The target was an SCP2 domain-containing protein from Actinomycetota.

Target sequence: MAVFKDAEEANGYIGRMFENVVAEPDFVNATQGTGLVLRLNYVEPETTILVDFPAQKVSYGDEAASAGNATVDLYMKCDDAHNFWLGKLNFPVAMAKKKIRMEGSTAKALKLLPLTKPLFAAYEQMLSDDGRTDLLAAS

Starting nanobody (VHH), numbered sequentially along the chain: EVQLVESGGGLVQPGRSLTLSCAASGRIIRPFIMGWYRQAPGKQRELVAAIRNDGTDYADSVKGRFTISRDNAKNSIYLQMNSLRPEDTALYYCARFFWLDEEPDYWGQGTQVTVSS

Structure prediction before any mutation:
């Protein structure tokens, strides 16, 4: 059963997680000078989310898809993306199992690793605040 | 929904060139893998060329003769086919992939290329 019913719901959780953090001082400090622009290409449901850390901006849909400045593209089904942001997937293992495909700069993608624990925590807290304990359950 | 429309096919003599075009509408294709398949009469459809943001892939039978390219401003991909041979005769399809080793999720209608004297 799909975790998200449509792109609006996927954006409203995964996208909002990033919106909540891109301007936070600790995230700005950790991402400044990296040049990381992360594009999240999701299917089932289909949506694209662009996280421009230098600009502290998140964009969606066609705007995100058409952006020429992405430095890392990640590709996942939405259910796998949900599990990833809950901290349930190991990135190298998920790539080997074809749950994640990556294009672009490996070096810049590795700069995301120190950010993952705070992002996992932010995602879990946001789901909890919204009363979405159904999405927190093991899948 | 993505709609893919191929054009540029035709009848050509061996050794000549053709350029196929595939225009996409409905969705931006920039972040996706795009490719060209072909199907000759009585044969299975085969991947000819694919283009990603970070690279291209070609079937061995066309390496050095065919070039895939993309124009993101026109939301389109192209296949330049040089030194055409009779065995290149096929219906050529444009396709969009999420995973290159899985079936494409969108197909065009195809454009016919016939190479004969």
């Amino acid at each position: 059963m799909a975790v998200f019913k449509d792109a609006e719901e996927a954006n409203g959780y995964i996208g909002r997680m990033f919106e909540n953090v891109v301007a936070e001082p600790d995230f700005v400090n950790a991402t400044q000078g990296t040049g990381l622009v992360l594009r999240l290409n999701y299917v089932e449901p289909e949506t694209t989310i662009l996280v421009d850390f230098p600009a502290q901006k998140v964009s969606y849909g066609d705007e995100a898809a058409s952006a020429g400045n992405a430095t890392v593209d990640l590709y996942m089904k939405c259910d796998d993306a949900h599990n990833f942001w809950l901290g349930k997937l190991n990135f190298p293992v998920a790539m080997a199992k074809k749950k994640i495909r990556m294009e672009g700069s490996t070096a810049k993608a590795l700069k995301l690793l120190p950010l993952t624990k705070p992002l996992f925590a932010a995602y879990e807290q946001m789901l909890s605040d919204d009363g979405r304990t159904d999405l927190l359950a093991a899948s | 929904e993505v709609q893919l429309v191929e054009s540029g096919g035709g009848l050509v003599q061996p050794g000549r060139s053709l350029t196929l075009s595939c225009a996409a509408s409905g969705r931006i294709i920039r972040p996706f893998i795009m490719g060209w398949y072909r199907q000759a009469p009585g044969k299975q459809r085969e991947l000819v060329a694919a283009i990603r943001n970070d690279g291209t892939d070609y079937a061995d039978s066309v390496k050095g003769r065919f070039t895939i390219s993309r124009d993101n401003a026109k939301n389109s991909i192209y296949l330049q086919m040089n030194s055409l041979r009779p065995e290149d005769t096929a219906l050529y399809y444009c396709a969009r992939f999420f995973w290159l080793d899985e079936e494409p999720d969108y197909w065009g209608q195809g454009t016919q290329v016939t190479v004969s004297s």

All structures and binding outcomes here were computed, with no measurements behind them.

The first design carried W99L, in the binder's CDR3 loop, where the tryptophan lay against target K98, K99, I100 and R101. Checked in silico, W99L looked like an upgrade and became the best design so far. The leucine only grazed target K98, K99 and R101, but contacts shifted in CDR1. Binder R30 left target S66 to lie against R39 and form a salt bridge with D73, binder P31 moved from target A65 to N41, and binder I28 lost target D62. Removing the bulky indole may have let the nanobody settle into a better position.

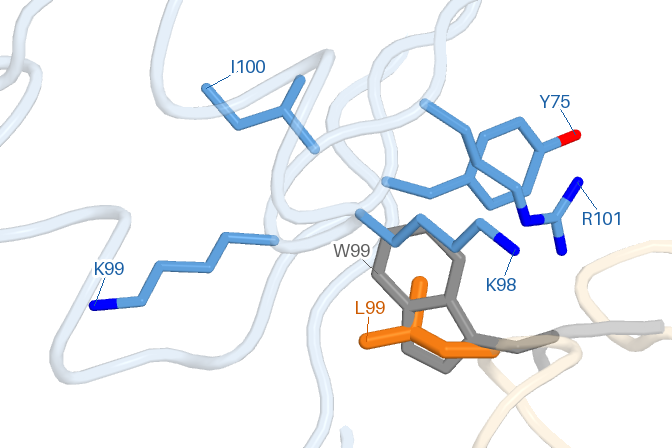
W99L beside target Y75, K98, K99, I100 and R101, with the old side chain in gray, the new one in orange and target residues in blue. The close-ups each come from a single predicted structure, whose polar contacts are dashed; the discussion ignores those that don't recur across predictions.

With W99L carried forward, E102Y replaced a CDR3 glutamate that formed a salt bridge with target K77. Under this mutation, predicted affinity fell steeply. The variant could not be placed on the target with confidence. Tyrosine is larger and uncharged, so the likely cost was the loss of a counter-charge for the lysine.

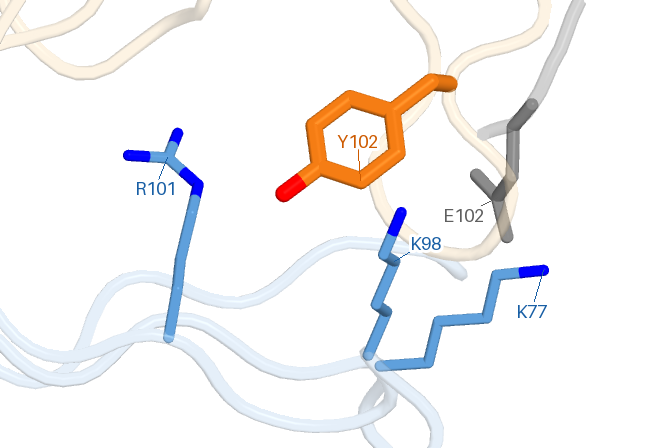
E102Y, laid onto the earlier design's pose, with target K77, K98 and R101.

I33L altered a CDR1 isoleucine that rested against target R101. Its effect on modelled binding was strongly detrimental, and no reliable complex emerged. Leucine is about as hydrophobic as isoleucine but branches one carbon farther from the backbone, which suggested that the fit against the arginine depended on shape.

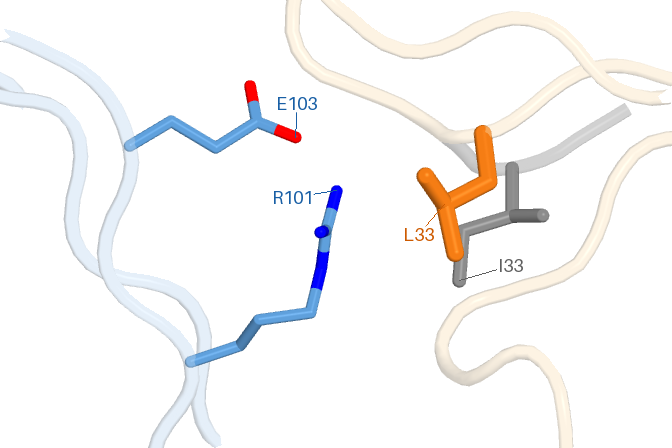
I33L with target R101 and E103.

In CDR2, N53F replaced an asparagine that lightly brushed target Y75 and E103. In the calculation, it looked like a large downgrade from the best design so far, with no dependable binding geometry. A light contact need not mean spare room: the phenyl ring may have crowded these residues or shielded the target glutamate from water.

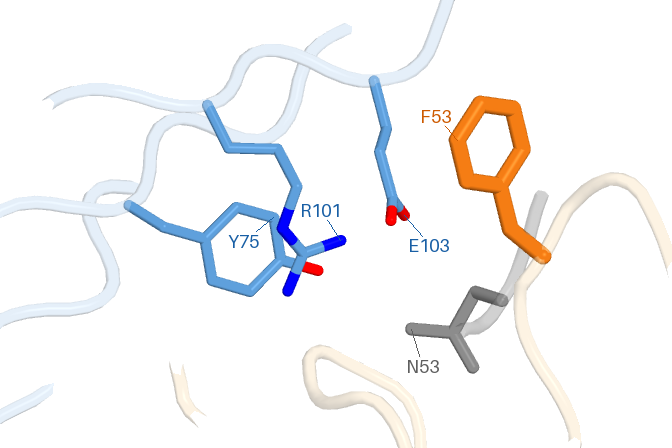
N53F with target Y75, R101 and E103.

F98L changed a CDR3 phenylalanine that nestled among target N41, Y42, V43, Y75 and M76 and made a backbone hydrogen bond to target R101. With leucine there, expected affinity dropped sharply, and the binder's position became uncertain. Leucine kept the hydrophobic character but probably could not cover these strand residues as the flat ring had.

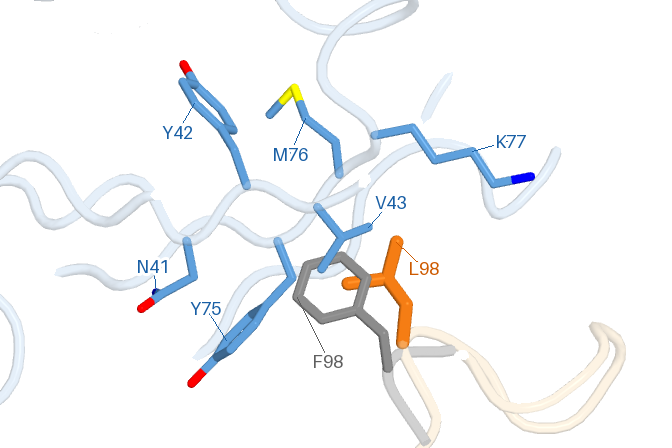
F98L with target N41, Y42, V43, Y75, M76 and K77.

F98K put a lysine in place of the same ring, opposite target V43, Y75 and M76. The predicted effect on binding was severely detrimental, and no convincing arrangement was found. A flexible, charged side chain would have had to shed water to occupy this largely nonpolar patch, and nearby target K77 may have repelled it.

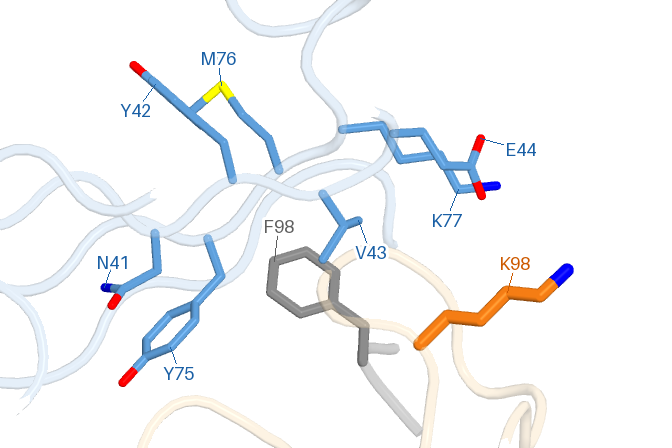
F98K, laid onto the earlier design's pose, with target N41, Y42, V43, E44, Y75, M76 and K77.

F98I offered the same target strands an isoleucine instead. Evaluated computationally, it appeared far worse than the best design so far and gave no trustworthy contacts. Isoleucine holds its bulk close to the backbone, so it likely lacked both the reach and the flat face of phenylalanine.

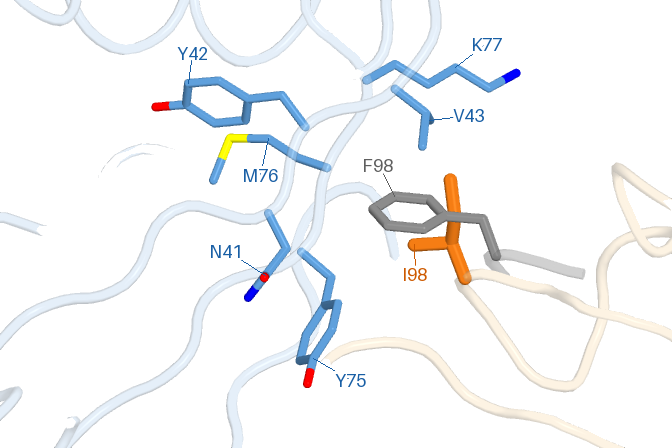
F98I with target N41, Y42, V43, Y75, M76 and K77.

R30E reversed the charge of a CDR1 arginine that paired with target D73 and lay along target R39, despite their shared positive charge. Under R30E, computed affinity moved far downward, leaving no well-defined complex. Although glutamate might have complemented R39, it would also have faced the acidic D73, and the salt bridge to that aspartate apparently mattered more.

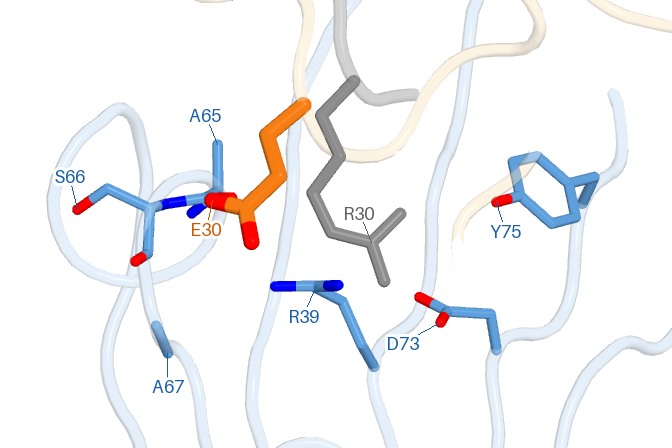
R30E with target R39, A65, S66, A67, D73 and Y75.

R30S exchanged that arginine, with its contacts to target R39 and D73, for a small neutral residue. The effect on predicted binding was again very unfavorable, and the binding mode was unresolved. Because serine brought no opposing charge, repulsion alone could not explain both results. The arginine's length and positive charge seemed valuable in themselves.

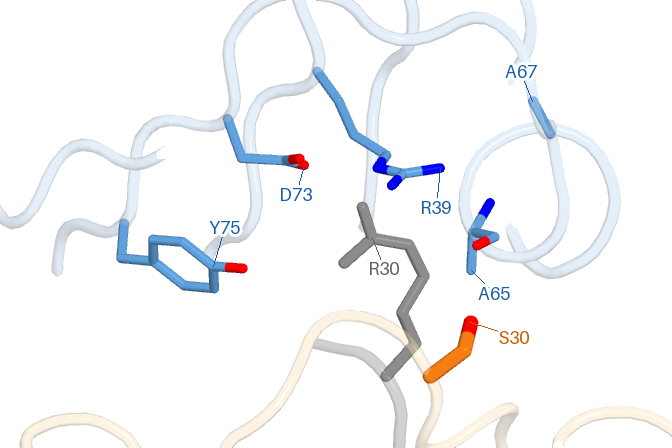
R30S with target R39, A65, A67, D73 and Y75.

I28E placed an acid in CDR1 where isoleucine had leaned on target A65 and S66. Checked in silico, it looked like an improvement, making I28E/W99L the best design so far. The glutamate only skimmed target A65, while binder R30 gained contact with A65 and binder P31 with target Y75. Binder F98 lost its contacts with target N41 and Y42. A side chain comfortable in water may have freed CDR1 to seat its other residues better, since the glutamate itself found no clear partner.

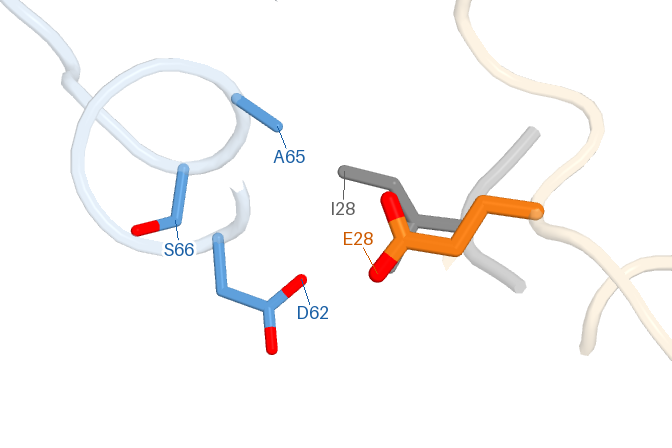
I28E with target D62, A65 and S66.

On that background, D54E lengthened a CDR2 aspartate that touched target E103, another acid. Under D54E, predicted affinity hardly moved, and the mutation was not kept. The glutamate still touched E103 and added a hydrogen bond to the backbone of target G104, while binder N53 gained a backbone hydrogen bond to E103. The cost of ordering a longer side chain may have offset these gains.

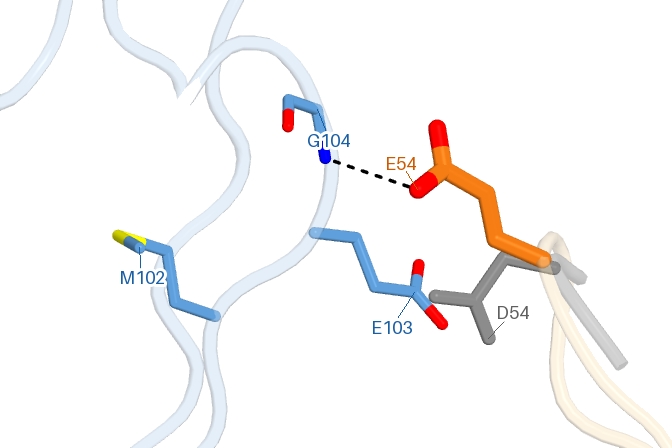
D54E with target M102, E103 and G104.

F98L was then made in I28E/W99L, where the ring contacted target V43, Y75 and M76 and the backbone bonded to target R101. Its computed effect on binding was strongly detrimental. No credible complex resulted, suggesting that the adjusted CDR1 contacts could not make up for the missing ring.

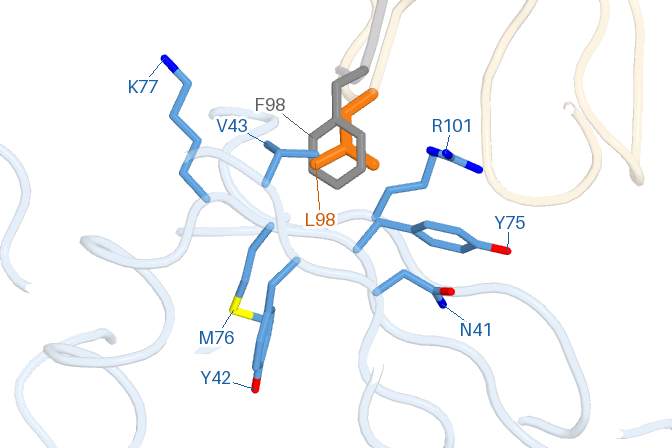
F98L with target N41, Y42, V43, Y75, M76, K77 and R101.

F98I was likewise revisited, replacing the ring that covered target V43, Y75 and M76. In the model it looked like a major downgrade, and the nanobody had no settled placement. In both backgrounds, a branched aliphatic group seemed a poor match for this surface.

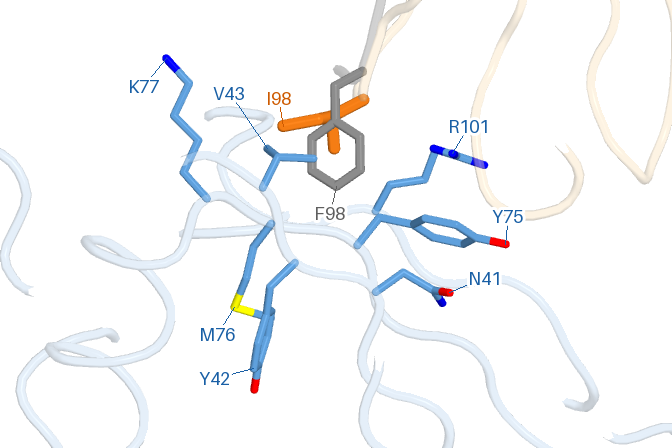
F98I with target N41, Y42, V43, Y75, M76, K77 and R101.

I33A cut the CDR1 side chain that met target R101 down to a methyl group. With this mutation, expected affinity sank far below that of the best design so far, and no contacts could be assigned reliably. Alanine was probably too short to reach the arginine. Together with I33L, this pointed to a need for both the volume and the shape of isoleucine.

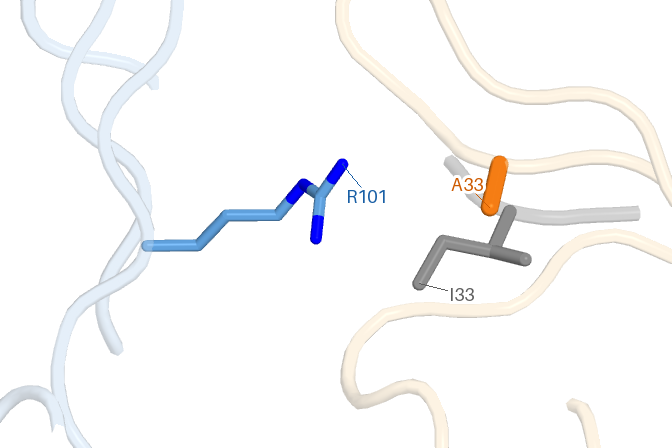
I33A with target R101.

F98Y added a hydroxyl to the ring lying on target V43, Y75 and M76. The effect on modelled binding was heavily detrimental, and the bound arrangement was left in doubt. Aromatic character alone was evidently insufficient. The hydroxyl may have found no room, or been buried without a hydrogen-bond partner.

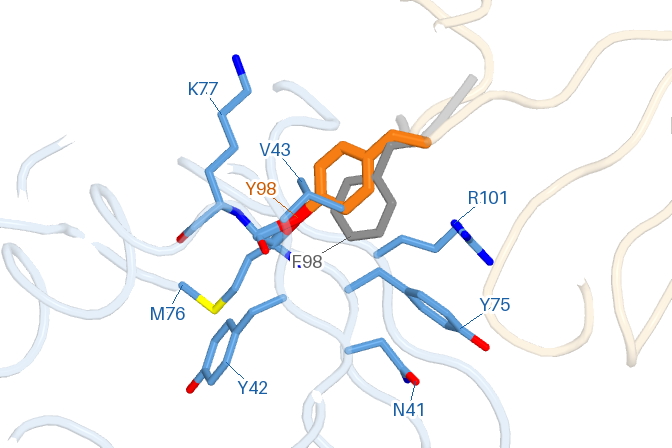
F98Y with target N41, Y42, V43, Y75, M76, K77 and R101.

F97I changed a CDR3 phenylalanine that made no consistent contact with the target. Checked by computation, it looked like an upgrade and was retained. The isoleucine had no lasting target contact either, and binder R30 ceased to pack against target A65, so the contacts did not explain the gain. An indirect effect on the shape of CDR3, next to F98, was one possibility.

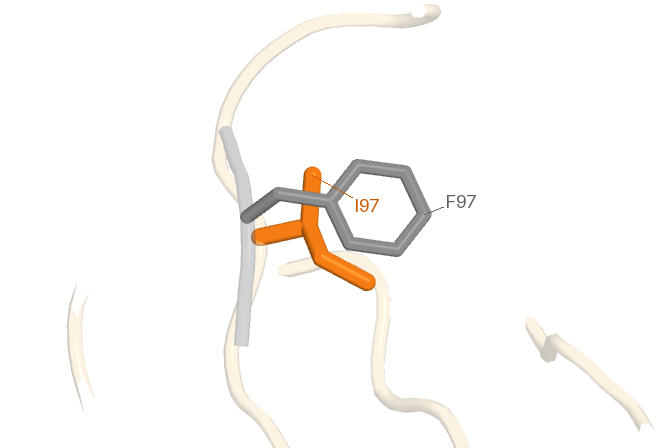
F97I, with no target residue close enough to be drawn.

The best design overall was I28E/F97I/W99L, which was predicted to bind far better than the starting nanobody and had a confidently modelled interface.

Final sequence: EVQLVESGGGLVQPGRSLTLSCAASGREIRPFIMGWYRQAPGKQRELVAAIRNDGTDYADSVKGRFTISRDNAKNSIYLQMNSLRPEDTALYYCARIFLLDEEPDYWGQGTQVTVSS

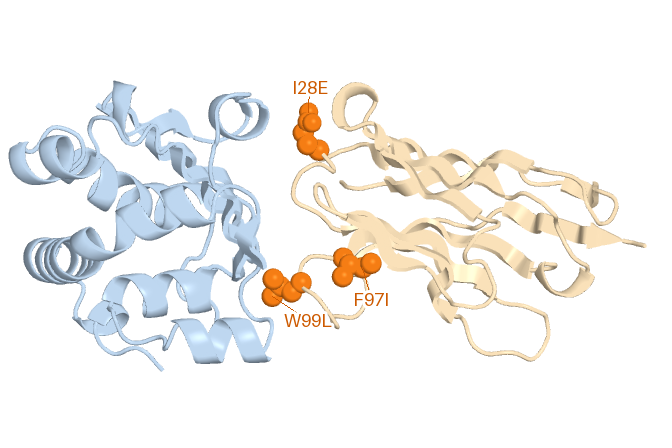
The whole final complex, with the target in pale blue, the binder in pale orange and the side chains of I28E/F97I/W99L as orange spheres.

Against this target, the predictions favored closely fitted hydrophobic side chains on the strands, surrounded by complementary charges. Binder position 98 called for phenylalanine against target Y42, V43, Y75 and M76, and position 33 for isoleucine against target R101. Position 30 called for arginine, which in the final model paired with target D73 and hydrogen-bonded to N41 and the backbone of A65. Glutamate was favored at binder position 102, opposite target K77. Further salt bridges, not probed by mutation, joined binder R27 and R96 to target E46, and binder D101 to target K98.

Around this core, the predictions preferred leucine at binder position 99 and isoleucine at 97 to the original aromatic residues, favored glutamate over isoleucine at 28, and accepted either acid at 54. They weighed against a bulky ring at 53, against removing the charge at 30 or 102, and against even conservative replacements of F98 or I33.